Designing a nanobody against ribosomal protein bL21

The target was the bacterial large ribosomal subunit protein bL21: MYAILNIGGKSYKISKDSEILVDLREAKEGEKLSFNTVTLFRDEKEIIVGTPYVDKIKVDAKVVDPLVKGEKQTVFKYKSKTNYRVKTGHRQKFTLIKITDIKAAKATAAAE

The starting nanobody, numbered sequentially along its chain: EVQLVESGGGQVETGGSLRLSCQASGSISSVFVYAWFRQRPGKEREFVATIDTDDDDTTYGSSVKGRFTISRDNAKSTVYLQMNSLKPEDTAVYYCYALSQYGQSWGQGTQVTVSS

Predicted structure:
Amino acid sequence: MYAILNIGGKSYKISKDSEILVDLREAKEGEKLSFNTVTLFRDEKEIIVGTPYVDKIKVDAKVVDPLVKGEKQTVFKYKSKTNYRVKTGHRQKFTLIKITDIKAAKATAAAE
Amino acid sequence: EVQLVESGGGQVETGGSLRLSCQASGSISSVFVYAWFRQRPGKEREFVATIDTDDDDTTYGSSVKGRFTISRDNAKSTVYLQMNSLKPEDTAVYYCYALSQYGQSWGQGTQVTVSS
Repeated sequence: MYAILNIGGKSYKISKDSEILVDLREAKEGEKLSFNTVTLFRDEKEIIVGTPYVDKIKVDAKVVDPLVKGEKQTVFKYKSKTNYRVKTGHRQKFTLIKITDIKAAKATAAAE
Repeated sequence: EVQLVESGGGQVETGGSLRLSCQASGSISSVFVYAWFRQRPGKEREFVATIDTDDDDTTYGSSVKGRFTISRDNAKSTVYLQMNSLKPEDTAVYYCYALSQYGQSWGQGTQVTVSS
């Protein structure tokens, strides 16, 4: 069983107990989150594809670590007015969440 | 982003066969699922078939199961829908669909017309 969950314009393949890094968001460790932006749900019996979202499916999660820094990267910037490049250090920031439950109330596309 | 272009639609007699193709391009390594949908005249768009890119497991709508087969050729980045034993009620615009890290992508659609 898994779902595809859209958070902040990005999609993630998740199942119960998955841990995913999402774009940084304001959150506290242990905070509970709920999402209804499920674009696909699959279990052993069926697959339900949302257009755009699968109705009556909610994903519960909790914040494991509100701030996780990615690998340090060197970023070159191009400035159009002066045609020069600027080198900076950068680490993308994330929030680590754990999927605690995927609740499917009733599948409307079960006639597949 | 993922771009999808369908082809292979047309007119065919009842009992005939037709194979649709969907050429995928762009960020296709991030696609979780390809699917076919159709929109029959006066009806809402409905699910036809899916293929999971992780294990190639397939699922079909009840009205097409046993008659239609979804498949893909990774070397050609192409998804197929083999439609056998066609019926007038299969007349629809058929859409290719991909679900990737970037969200849902739809093709332009290809018309399939099944005459009596």

Nothing here was measured in an experiment; all structures and binding effects are computational predictions.

The first variant changed the binder's glutamine 101 to threonine, in CDR3, and predicted binding stayed about where it was. Gln101 made a backbone-to-backbone hydrogen bond with the target's Ser11, and Thr101 made the same one. A bond between main chains can survive a change of side chain, which may be why the swap mattered so little. The starting design remained the current lead.

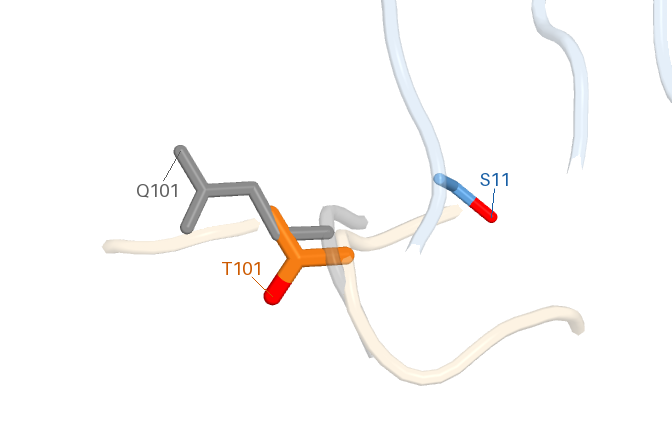
Glutamine 101 to threonine beside the target's Ser11, with the old side chain in gray, the new one in orange and target residues in blue. Here and below, any dashes link polar atoms that lie close in one sampled model; the text goes by what most predictions agree on, which may be fewer bonds.

With phenylalanine 32 to leucine, in CDR1, the nanobody was predicted to bind more loosely. Phe32 had rested against the target's Ile4, Ser11 and Lys13. The leucine variant could not be placed reliably on the target, so its contacts were unknown, but a smaller side chain may cover that patch less well than a flat ring.

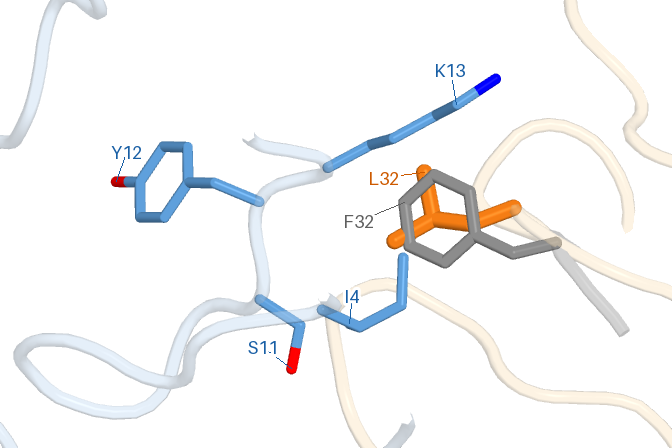
Phenylalanine 32 to leucine, with the target's Ile4, Ser11, Tyr12 and Lys13.

The tyrosine 97 to tryptophan variant bound far worse, according to the prediction. Tyr97, in CDR3, lay against the target's Val49, and with tryptophan there the model found no dependable binding arrangement. The larger double ring may not have suited the space, though no contacts were available to confirm that.

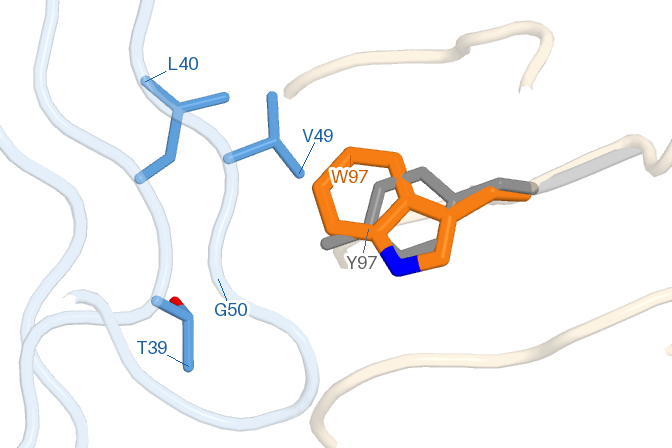
Tyrosine 97 to tryptophan, with the target's Thr39, Leu40, Val49 and Gly50.

When tyrosine 97 went to phenylalanine instead, predicted binding fell sharply. This substitution removed only the hydroxyl, leaving a ring that could in principle still meet the target's Val49, yet the complex became uncertain. The hydroxyl therefore seemed to matter, although the contacts of Tyr97 did not reveal why.

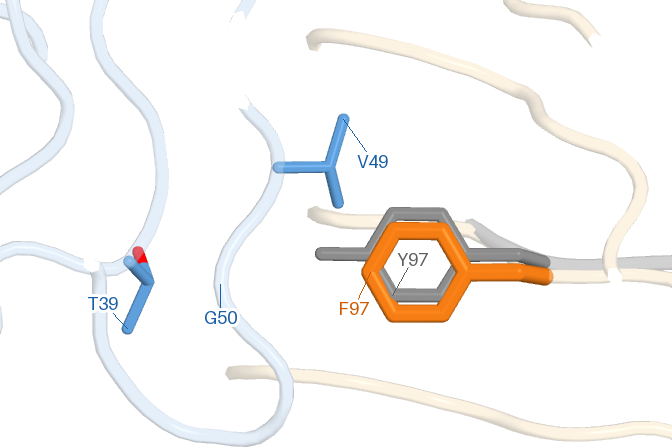
Tyrosine 97 to phenylalanine, with the target's Thr39, Val49 and Gly50.

As for glutamine 104 to glycine, in CDR3, modelled binding was much looser. Gln104 had hydrogen bonded to the target's backbone at Gly50 and Pro52, in a loop. Glycine has no side chain to reach those atoms and also makes a chain more flexible. Either effect could explain why this variant had no trustworthy placement.

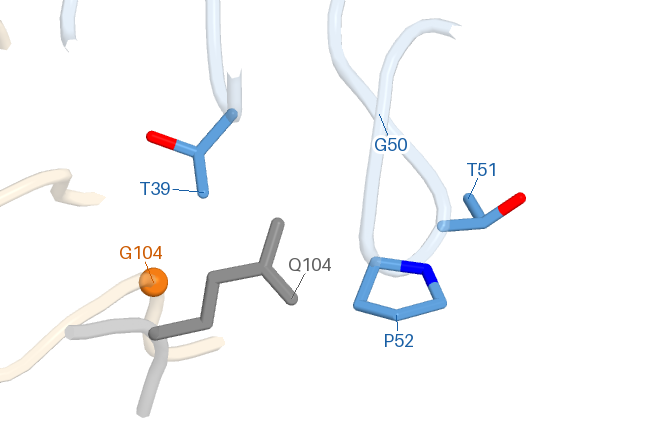
Glutamine 104 to glycine, with the target's Thr39, Gly50, Thr51 and Pro52.

The tyrosine 97 to glutamate variant was expected to bind far worse. It offered the target's hydrophobic Val49 a negative charge in place of a ring, and the model could not settle on a complex. Taken with tryptophan and phenylalanine, this suggested that the position needed tyrosine's particular combination of size, ring and polar tip.

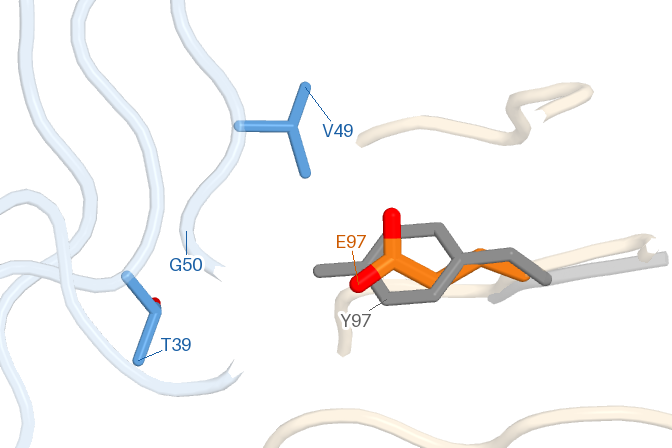
Tyrosine 97 to glutamate, with the target's Thr39, Val49 and Gly50.

Changing phenylalanine 32 to isoleucine sent predicted binding down. As with leucine, it was unclear how the variant would sit, so nothing could be said of its contacts with the target's Ile4, Ser11 and Lys13. Both replacements were hydrophobic, which implied that greasiness alone was not enough. The starting design was still the current lead.

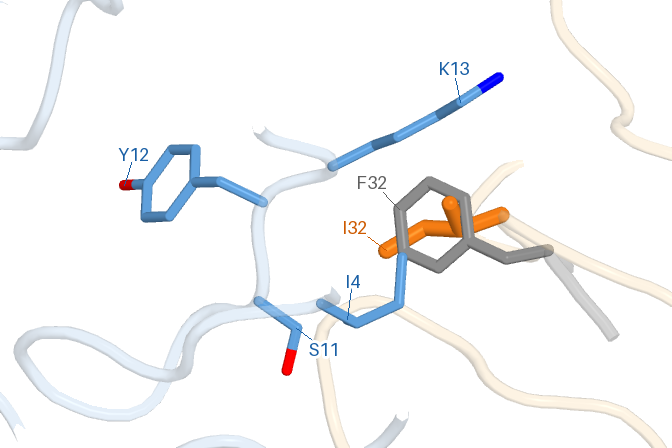
Phenylalanine 32 to isoleucine, with the target's Ile4, Ser11, Tyr12 and Lys13.

With glutamine 101 to tyrosine, the nanobody was predicted to bind more tightly. Tyr101 kept the backbone hydrogen bond to the target's Ser11 and added packing against Lys10 and Tyr12 on either side of it. Alternate side chains on a strand point the same way, so one broad ring can meet both lysine's hydrocarbon stem and the aromatic residue beyond it. That added surface probably explained the gain, and this variant became the current lead.

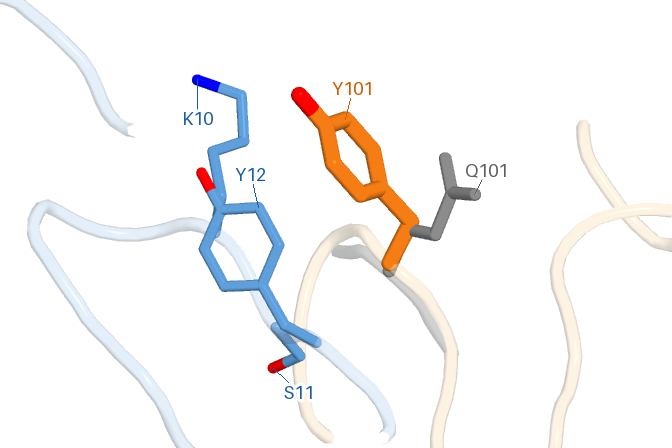
Glutamine 101 to tyrosine, with the target's Lys10, Ser11 and Tyr12.

The glutamine 104 to arginine variant, built on that new lead, bound far worse in the model. In the lead, Gln104 hydrogen bonded to the backbone of the target's Pro52. Arg104 leaned against the proline but made no such bond. Since glycine had also fared badly, the likely requirement was an amide of the right reach to meet the loop's backbone.

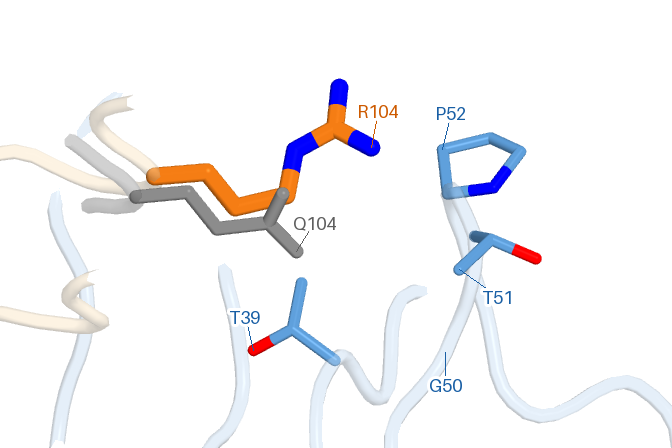
Glutamine 104 to arginine, with the target's Thr39, Gly50, Thr51 and Pro52.

When phenylalanine 32 to leucine was tried again, now alongside Tyr101, predicted binding dropped steeply. In the current lead, Phe32 spanned the target's Ile4, Ser11, Tyr12 and Lys13, whereas Leu32 reached only Ile4 and Ser11. The binder's framework residue Phe37 also lost touch with the target's Thr51. This supported the idea that the ring's breadth mattered, perhaps for seating the whole nanobody.

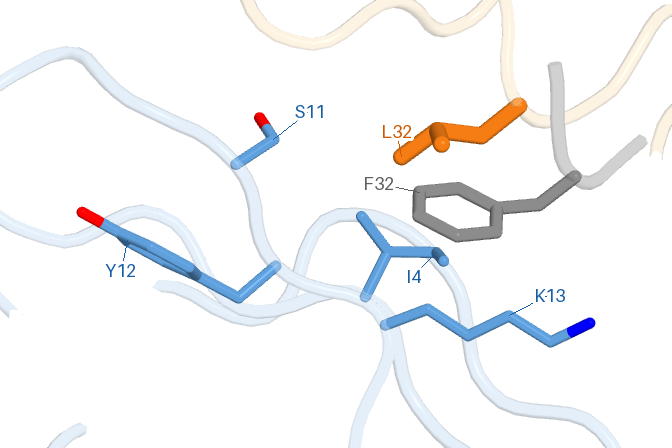
Phenylalanine 32 to leucine in the Tyr101 design, with the target's Ile4, Ser11, Tyr12 and Lys13.

As for tyrosine 101 to arginine, the computed result was looser binding. The backbone bond to the target's Ser11 survived, but the packing against Lys10 and Tyr12 disappeared, as did the contact between the binder's Phe37 and the target's Thr51. Like glutamine and threonine, arginine supplied the main-chain bond without the ring, and its positive charge may have been unwelcome near Lys10. Tyr101 stayed.

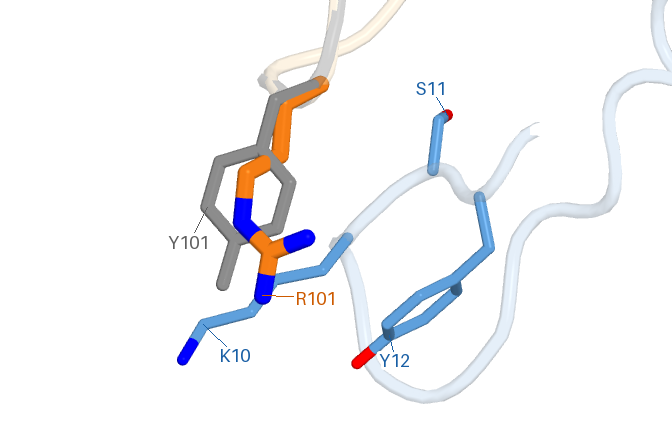
Tyrosine 101 to arginine, with the target's Lys10, Ser11 and Tyr12.

The glycine 103 to alanine variant was predicted to bind far worse. Gly103, in CDR3, only grazed the target's Ser11, and the alanine version yielded no reliable complex. So faint a contact did not explain the loss. The loop may have needed a backbone shape that glycine adopts easily, or lacked room for even a methyl group.

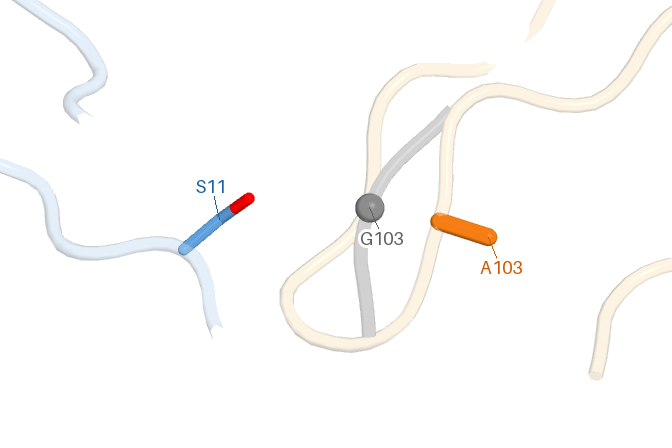
Glycine 103 to alanine, with the target's Ser11.

Changing aspartate 57 to glutamate, in CDR2, raised predicted binding. Asp57 had both packed against the target's Arg42 and formed a salt bridge with it, while the longer Glu57 kept only the packing. Around it, however, the binder's Asp55 gained a salt bridge to Arg42, Thr59 gained a hydrogen bond to the backbone of the target's Ile47, and Thr50 came against the target's Val49. The benefit seemed to come from CDR2 settling differently as a whole. This variant, carrying Tyr101 and Glu57, became the current lead.

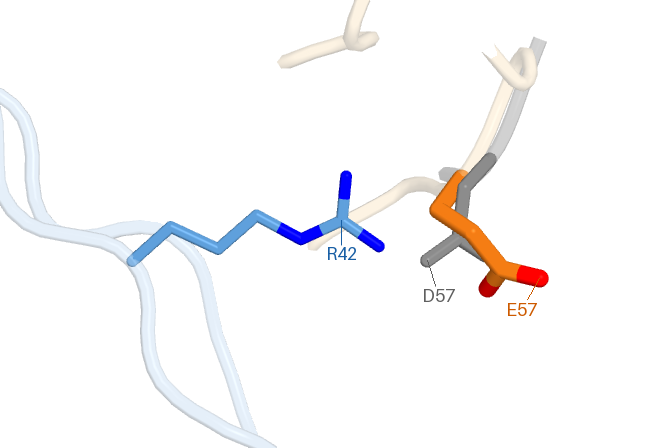
Aspartate 57 to glutamate, with the target's Arg42.

With serine 100 to arginine, in CDR3, the nanobody was expected to bind much more loosely. Ser100 had only a marginal contact with the target's Ser11, and the arginine variant could not be positioned with any certainty. The contacts left the cause open, though a long, charged side chain might have disturbed the loop between the binder's Leu99 and Tyr101, both of which packed against the target.

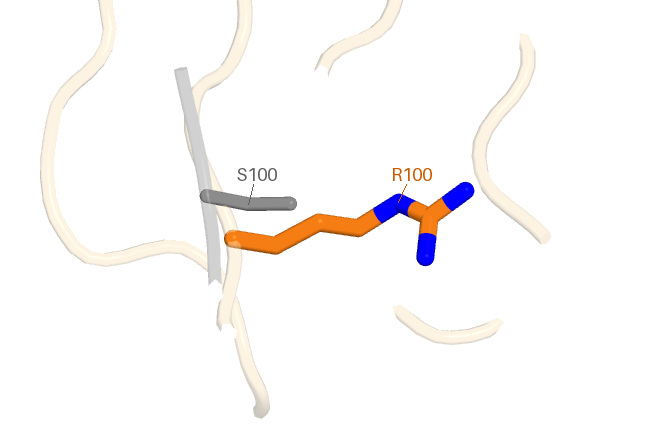
Serine 100 to arginine, with no target residue near enough to be drawn.

The threonine 50 to valine variant bound better, by prediction. The binder's Thr50, in CDR2, sat against the target's Ile47 and Val49, and Val50 kept both contacts. Valine has nearly the same shape as threonine, with a methyl in place of the hydroxyl, so it probably matched these hydrophobic neighbors better. The gain came even though the binder's Thr59 lost its packing against the target's Glu46. Val50 joined Tyr101 and Glu57 in the current lead.

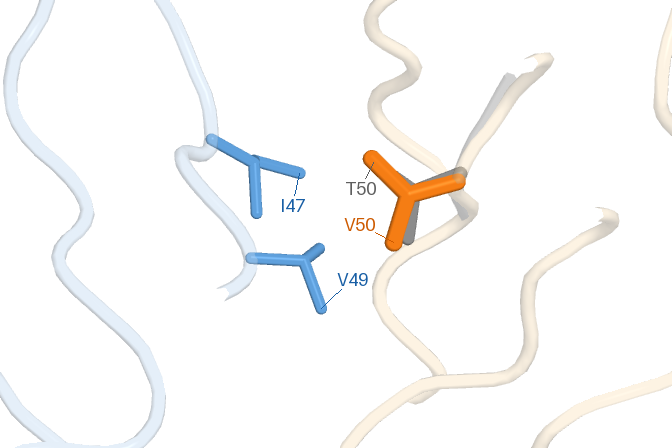
Threonine 50 to valine, with the target's Ile47 and Val49.

When aspartate 52 was changed to arginine, in CDR2, predicted binding fell a long way. Asp52 had hydrogen bonded to the target's Tyr2 and formed a salt bridge with Arg42. Arg52 did neither and put a positive charge close to that same arginine. The binder's Asp55 and Glu57 also lost their contacts with Arg42, and Val50 parted from the target's Val49, suggesting that repulsion and extra bulk had unsettled much of CDR2. Asp52 was kept.

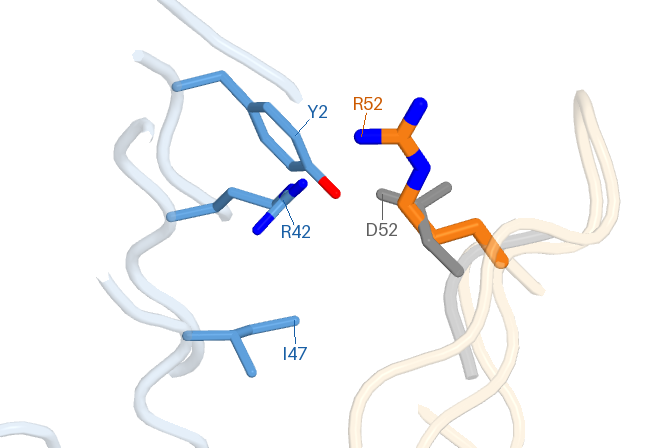
Aspartate 52 to arginine, with the target's Tyr2, Arg42 and Ile47.

The best design overall combined glutamine 101 to tyrosine, aspartate 57 to glutamate and threonine 50 to valine. It was predicted to bind far better than the starting nanobody, with a confidently modelled interface.

Its sequence was: EVQLVESGGGQVETGGSLRLSCQASGSISSVFVYAWFRQRPGKEREFVAVIDTDDDETTYGSSVKGRFTISRDNAKSTVYLQMNSLKPEDTAVYYCYALSYYGQSWGQGTQVTVSS

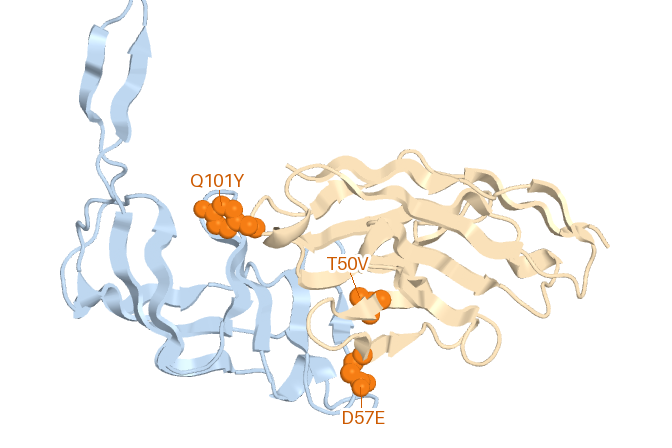
The whole final complex, with the target in pale blue, the binder in pale orange and the side chains that differ from the start as orange spheres.

For this target, the predictions favored aromatic rings along the stretch from Lys10 to Lys13. The binder's Phe32 covered Ile4, Ser11 and Lys13, while Tyr101 met Lys10 and Tyr12 and bonded to the backbone of Ser11. The target's Ile47 and Val49 suited hydrophobic partners, with valine preferred over threonine at binder position 50 and tyrosine over every alternative tried at 97. The binder's Val33, Phe37, Phe47, Thr59 and Leu99 added packing, though they were never varied.

On the polar side, the predictions favored an acidic CDR2, with Asp52, Asp55 and Glu57 around the target's Arg42 and Asp54 paired with its Lys13. They also favored glutamine at binder position 104, bonding to the target's backbone at Gly50 and Pro52. They argued against aliphatic replacements for Phe32, against enlarging Gly103 or Ser100 despite their faint contacts, and against arginine at 52, 100, 101 or 104.